Design review of a nanobody against a Marinomonas TusA-related sulfurtransferase

The target is a TusA-related sulfurtransferase from Marinomonas: MLPIDTTEYDVFIDALEDRCPMPLLKTKMALTKMSMNGRLCIVASDEGSMKDIPRYIEMSEYIMEQSQIIDGVYMFVIRKGDV

The starting nanobody, numbered sequentially along its chain, is: EVQLLESGGGLVQAGDSLRLSCAASGRTSSIAIMGWFRQAPGKEREFVAAIIWRDGSTYYADSVKGRFTISRDNAKNTVYLQMNSLKPEDTAIYYCAADTFAFPELIENEEWYDYWGQGTQVTVSS

Here is the predicted structure of the unmutated complex.
Amino acid sequence: MLPIDTTEYDVFIDALEDRCPMPLLKTKMALTKMSMNGRLCIVASDEGSMKDIPRYIEMSEYIMEQSQIIDGVYMFVIRKGDV
Amino acid sequence: EVQLLESGGGLVQAGDSLRLSCAASGRTSSIAIMGWFRQAPGKEREFVAAIIWRDGSTYYADSVKGRFTISRDNAKNTVYLQMNSLKPEDTAIYYCAADTFAFPELIENEEWYDYWGQGTQVTVSS
């Protein structure tokens, strides 16, 4: 189990029980509402999320700060802001 | 950003045809999908049709299949909704929507679309 201090992030999304495409939709909806320079952390276990979320962020102006897989849990940290 | 402007709404009789237009402006090179939603009085907004910009693939709600056709003009950054055989049940405000990323499982989900027009009223009298 990944020990995550959720107070580090402006938004934390627990998507461990979600299936594709819900983790991606939740990510997009949160980023749309979030203040500039805020940080989002999402955890998911759906294998499709490993591809979908990074692909979406790559096509966007958001910044992937962390991307890691620990014990079948995918963790992404995404910042809404300029480089 | 992308701005969307609908036009072509009006009052028609059942059985008539009407063509809606949606012109996109701003950062239009980033558009990946455009579509139409509608909201009838007292009802939730619902998906009508969408077109994927890159390959021209089209998607329709079951209630409009065979009657409505979505198309595009790449040179004008405009999508059209040709509405034939209109019924009173088609009465609604029609909204153009767009996004910079097309995701197949979310084409019909209004929450996916970031850019929206102001809407154009279509009224079909019996």
């Amino acid at each position: 189990m990944l020990p995550i201090d959720t107070t580090e992030y402006d938004v934390f999304i627990d998507a461990l029980e979600d299936r594709c495409p819900m983790p991606l939709l939740k990510t997009k909806m949160a980023l749309t509402k979030m203040s500039m320079n805020g940080r989002l952390c999402i955890v998911a276990s759906d294998e499709g999320s490993m591809k979908d979320i990074p692909r979406y962020i790559e096509m966007s102006e958001y910044i992937m700060e962390q991307s890691q897989i620990i014990d079948g849990v995918y963790m992404f940290v995404i910042r809404k802001g300029d480089v | 950003e992308v701005q969307l402007l609908e036009s072509g709404g009006g009052l028609v009789q059942a059985g008539d045809s009407l063509r809606l237009s949606c012109a996109a402006s701003g950062r239009t090179s980033s558009i990946a999908i455009m579509g139409w939603f509608r909201q009838a009085p007292g009802k939730e907004r619902e998906f009508v049709a969408a077109i994927i910009w890159r390959d021209g693939s089209t998607y329709y709600a079951d209630s409009v299949k065979g009657r409505f056709t979505i198309s595009r003009d790449n040179a004008k950054n405009t999508v059209y909704l040709q509405m034939n055989s209109l019924k009173p049940e088609d009465t609604a405000i029609y909204y153009c929507a767009a996004d910079t990323f097309a995701f197949p499982e979310l084409i019909e989900n209004e929450e996916w679309y970031d850019y929206w027009g102001q809407g154009t009223q279509v009224t079909v009298s019996s």

All structures and outcomes here are computed predictions, and none is confirmed by experiment.

The first step is L106I in the binder's CDR3, where Leu106 rests against the target's Pro21 and Leu25. In this variant the predicted hold on the target is weaker, so the starting design remains the incumbent. No reliable pose emerges. Isoleucine is similarly hydrophobic but branches nearer the backbone, which suggests that shape matters here.

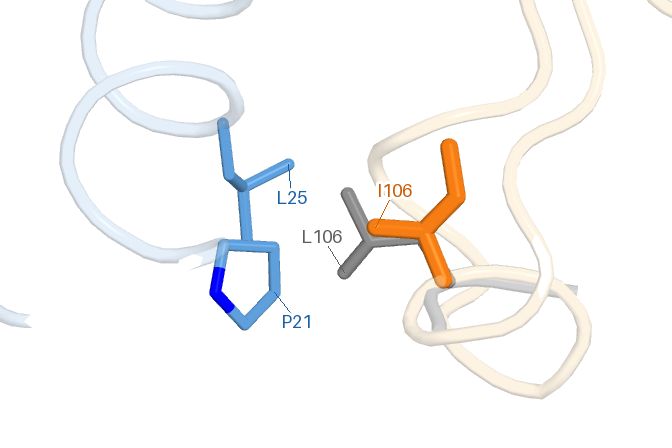
L106I is shown beside target Pro21 and Leu25, with the old side chain gray, the new one orange and the target's residues blue. In every panel, a dashed line is a polar contact in that particular model; the description keeps to bonds found in a majority of the models.

D99P replaces an aspartate that forms a salt bridge with target Lys28. The variant's modelled binding is far weaker than the incumbent's. Its placement is uncertain, but proline both removes the charge and constrains the backbone, and either could be responsible.

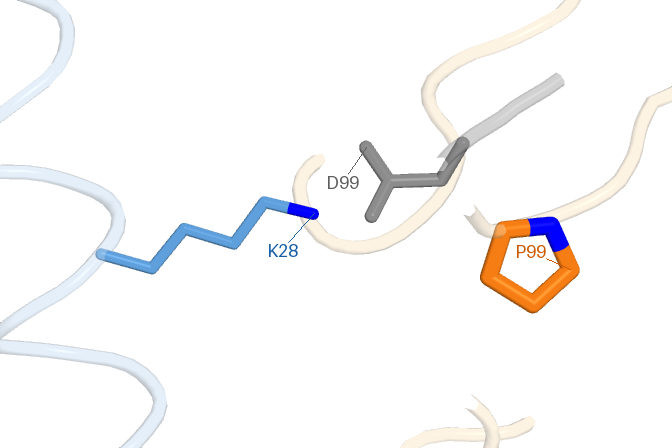
D99P is shown with target Lys28.

F103Y/L106E/E111Y changes Phe103, which touches target Pro21, Leu24 and Asp52; Leu106, on target Pro21 and Leu25; and Glu111, on target Met29. The variant is predicted to bind about equally well, and the incumbent stays. Tyr103 hydrogen-bonds to target Asp52 and lies against Cys20 and Pro21, Glu106 only grazes the surface, and Tyr111 keeps the Met29 contact. Among other shifts, binder Trp112 loses target Tyr56, and binder Arg27 trades its salt bridge with target Glu61 for a hydrogen bond to the Met59 backbone. Gains and losses may cancel.

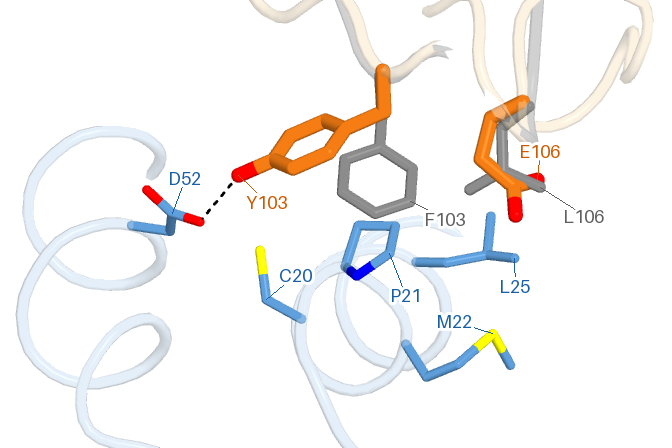
F103Y and L106E are shown near target Cys20, Pro21, Met22, Leu25 and Asp52, with the old binder laid onto the new pose.

N109M alters an asparagine that just brushes target Leu25. The mutation appears to compromise predicted binding. There is no dependable pose to explain why a longer, more hydrophobic side chain fares badly beside a leucine.

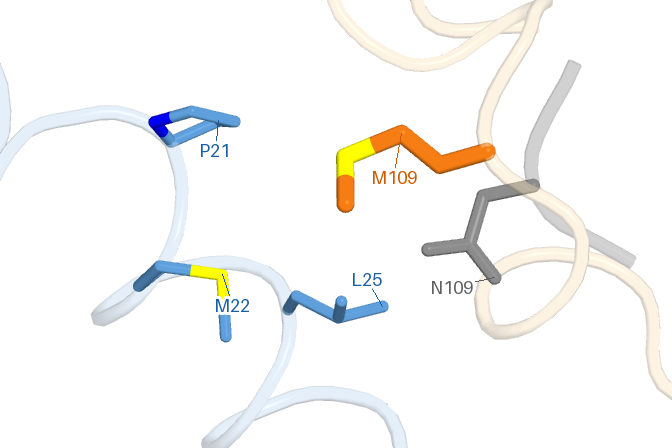
N109M is shown with target Pro21, Met22 and Leu25.

A102P changes a CDR3 alanine with no consistent target contact. With it, the binder likely ranks below the incumbent in computed binding. The complex cannot be placed with confidence, though proline may distort the loop between the binder's contacting residues Phe101 and Phe103.

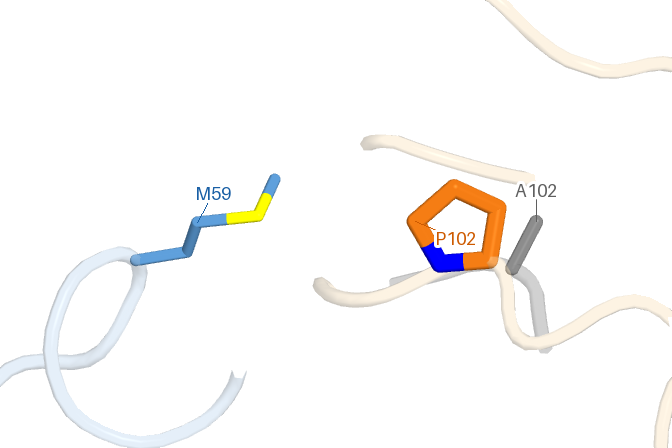
A102P is shown with target Met59.

In T100R/N109H/E111G, the outgoing Thr100 has no stable contact, Asn109 skims target Leu25, and Glu111 leans on target Met29. The variant behaves as an improved binder in the prediction and becomes the incumbent. Arg100 forms a salt bridge with target Glu61, which binder Arg27 gives up. His109 settles against Leu25, while Gly111 only brushes Leu25 and Met29. Elsewhere, binder Leu106 gains target Leu24, and binder Phe101 and Phe103 lose target Arg55 and Pro21, respectively. The new charge pair and closer fit on the leucines are plausible contributors, but no mutation can be credited alone.

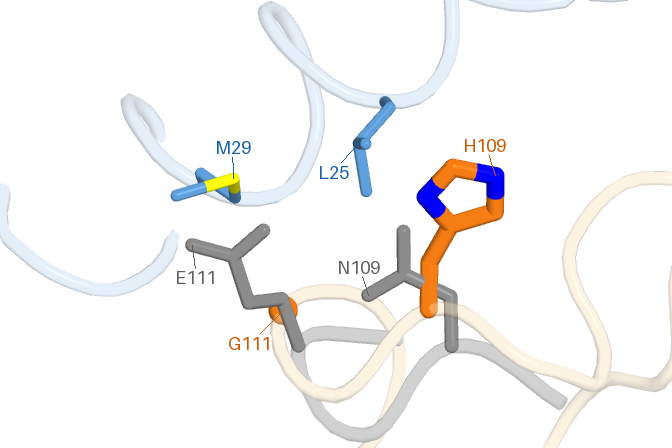
E111G and N109H are shown with target Leu25 and Met29.

R54S changes a CDR2 arginine that makes no lasting contact with the target. The binder's predicted hold is essentially unchanged, and the mutation is not kept. Serine makes no lasting contact either, consistent with a position outside the interface.

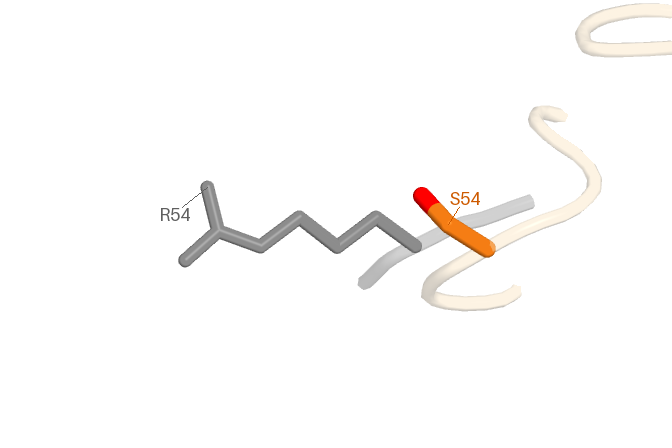
R54S is shown with no target residue close enough to draw.

A102V returns to the binder's Ala102, still without a steady partner on the target. This variant's computed binding is stronger than the incumbent's, and it takes over. Val102 has no steady partner either, so contacts do not explain the gain. Its branched side chain may favor a useful loop shape that proline disallows.

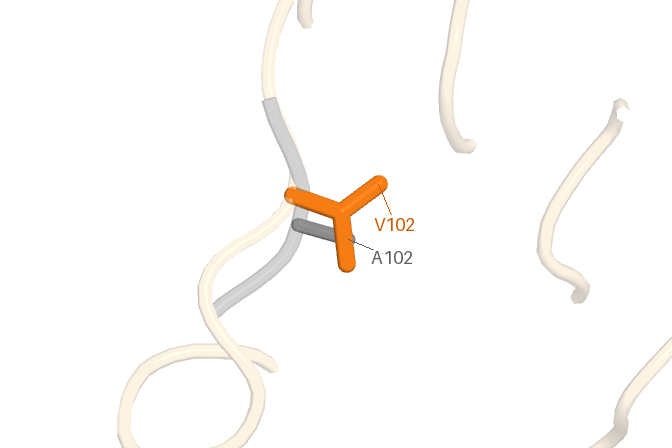
A102V is shown with no target residue within drawing distance.

G111A adds a methyl group where the binder's glycine lightly touches target Leu25 and Met29. The variant probably binds worse, by the prediction, and glycine stays. Ala111 sits more fully against both residues, so added contact is not necessarily a benefit. Glycine may permit a backbone conformation or close approach that suits this version of the loop.

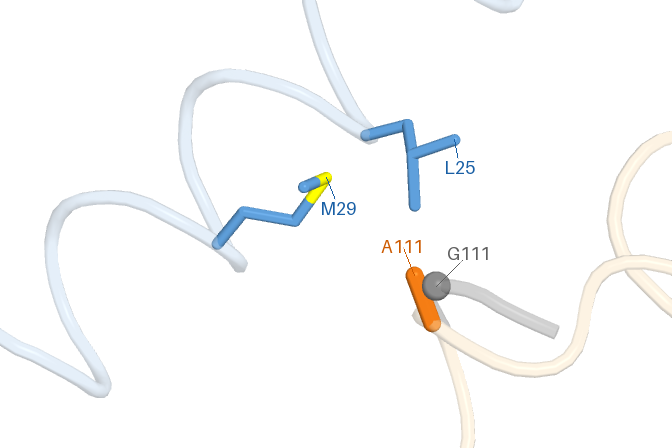
G111A is shown with target Leu25 and Met29.

F103L removes a ring that now lies against target Leu24, Asp52 and Arg55. The mutation appears to compromise modelled binding severely. Leu103 makes only glancing contact with target Pro21 and Leu24, suggesting that hydrophobicity is insufficient without the reach and flat face of an aromatic ring.

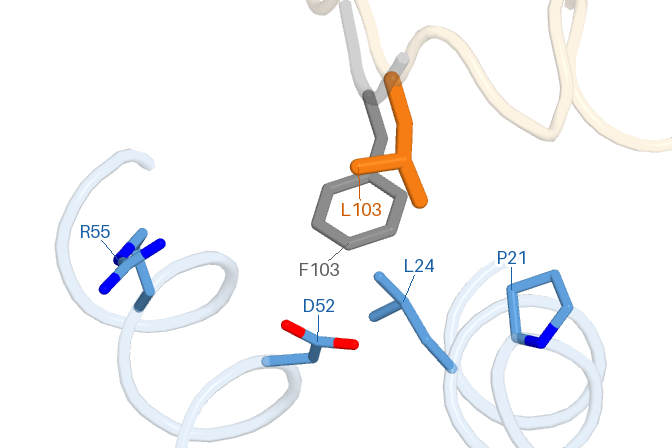
F103L is shown with target Pro21, Leu24, Asp52 and Arg55.

F101M/F103K/L106Q replaces Phe101, on target Tyr56, Met59 and Ser60; Phe103, on target Leu24, Asp52 and Arg55; and Leu106, on target Pro21, Leu24 and Leu25. With these mutations, the binder ranks far below the incumbent in expected binding. No trustworthy pose results. Losing both rings while bringing polar groups to a largely hydrophobic surface is a likely cause, though the effects cannot be separated.

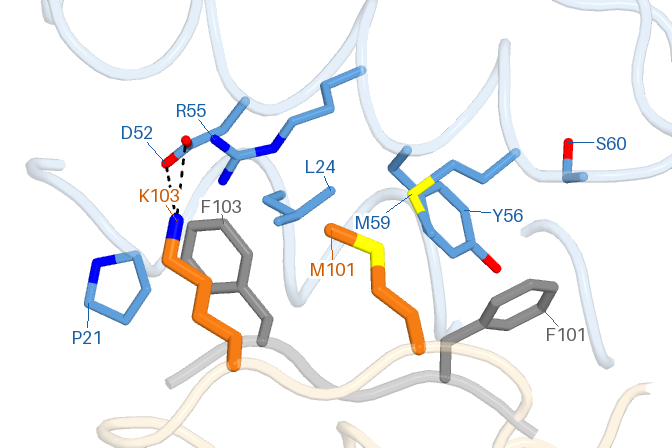
F101M and F103K are shown with target Pro21, Leu24, Asp52, Arg55, Tyr56, Met59 and Ser60.

The next step, F103W, enlarges the ring that meets target Leu24, Asp52 and Arg55. The variant is modelled as an improved binder and becomes the incumbent. Trp103 keeps those contacts and extends to target Tyr56 and Met59. The broader indole probably covers more of this helical surface, which fits the loss seen with the smaller leucine.

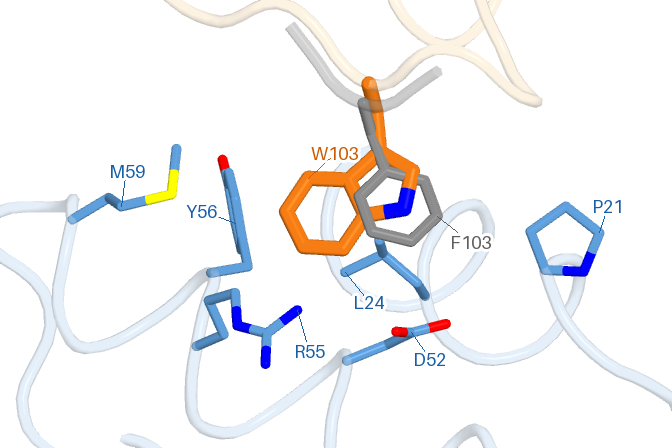
F103W is shown with target Pro21, Leu24, Asp52, Arg55, Tyr56 and Met59.

L106N/W112M/D114H again changes Leu106, on target Pro21, Leu24 and Leu25. Binder Trp112 lies against target Leu24, Leu25, Lys28 and Tyr56, with a backbone hydrogen bond to Lys28, while binder Asp114 forms a salt bridge with Lys28 and a hydrogen bond with target Thr32. In this variant the predicted hold is far weaker. No pose is well defined. Lost hydrophobic packing around the target's leucines may be the cause, but each mutation's share is unknown.

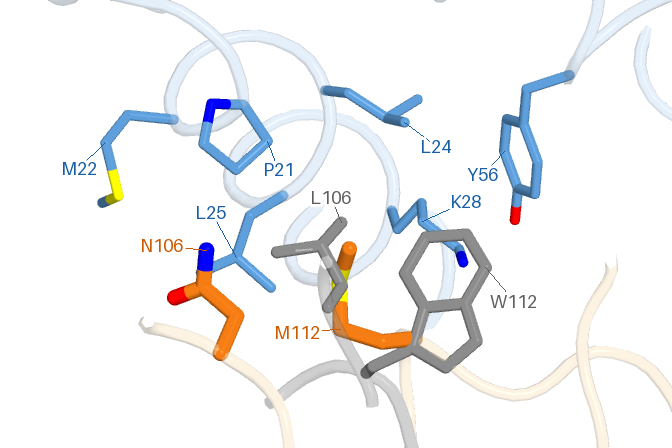
W112M and L106N are shown with target Pro21, Met22, Leu24, Leu25, Lys28 and Tyr56.

D114E lengthens the acidic side chain that pairs with target Lys28 and hydrogen-bonds to Thr32. Its computed binding is on par with the incumbent's, and aspartate stays. Glu114 rests against Thr32 without either polar interaction, so those bonds may be dispensable or offset by the new packing.

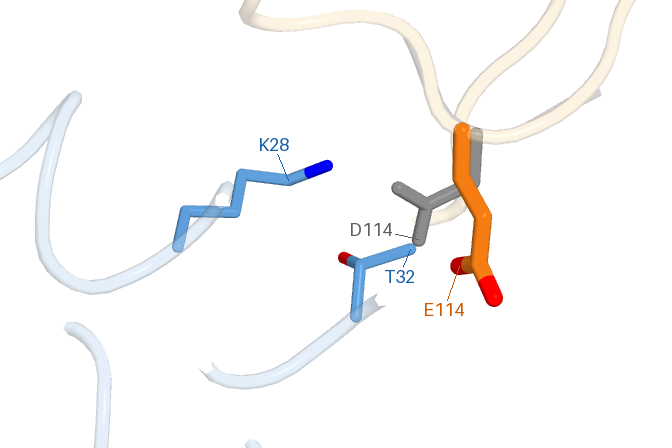
D114E is shown with target Lys28 and Thr32.

W112I replaces the tryptophan spanning target Leu24, Leu25, Lys28 and Tyr56. The variant is expected to bind far worse. It has no reliable placement, but isoleucine is presumably too small to bridge those residues as the indole does.

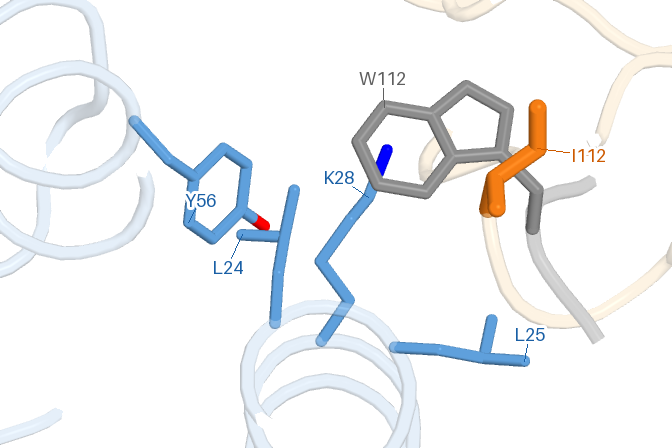
W112I is shown with target Leu24, Leu25, Lys28 and Tyr56.

F101S/E105Y/Y113N changes Phe101, on target Tyr56 and Met59; Glu105, on target Pro21; and Tyr113, which grazes target Lys28. Together the mutations appear to reduce predicted binding sharply. Ser101 only skims Lys28 and Tyr56, Tyr105 scarcely meets Pro21, and Asn113 has no persistent contact. Loss of the Phe101 ring is a plausible cause, although this step does not isolate it.

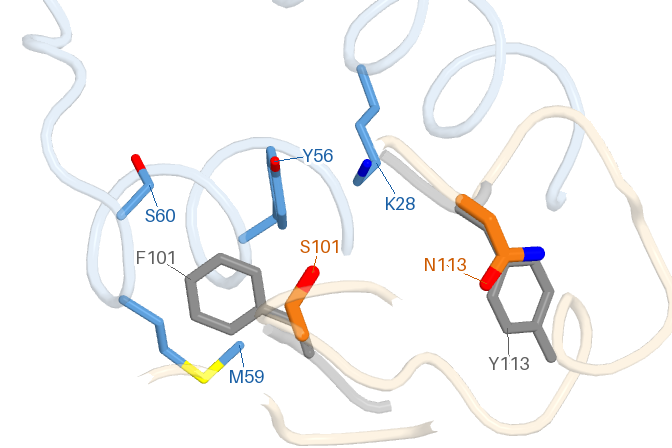
F101S and Y113N are shown with target Lys28, Tyr56, Met59 and Ser60.

The best design overall carries T100R/A102V/F103W/N109H/E111G. It is predicted to bind far better than the start, with moderate confidence in its modelled interface.

Its sequence is: EVQLLESGGGLVQAGDSLRLSCAASGRTSSIAIMGWFRQAPGKEREFVAAIIWRDGSTYYADSVKGRFTISRDNAKNTVYLQMNSLKPEDTAIYYCAADRFVWPELIEHEGWYDYWGQGTQVTVSS

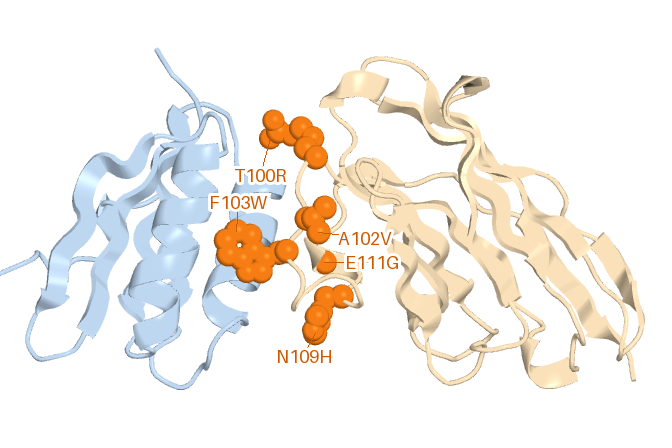
The whole final complex is shown with the target pale blue, the binder pale orange and the side chains that differ from the start as orange spheres.

The predictions favor a CDR3 that lays large aromatic side chains across the target's helical surface at Leu24, Leu25, Tyr56 and Met59. Single mutations give the clearest support to tryptophan at binder positions 103 and 112 and leucine at 106, while the case for Phe101 rests on its contacts and on combined mutations. Around this core, the favored binder pairs Asp99 with target Lys28 and Arg100 with target Glu61, and sets His109 on target Leu25, though Arg100 and His109 are never tested alone. Binder position 114 accepts either acidic residue, and valine at 102 and glycine at 111 are preferred despite making little or no contact.

On the binder, the predictions disfavor smaller aliphatic replacements for the rings at 103 and 112, proline at 99 or 102, isoleucine at 106, methionine at 109, and combinations that strip out aromatic rings while making the core more polar.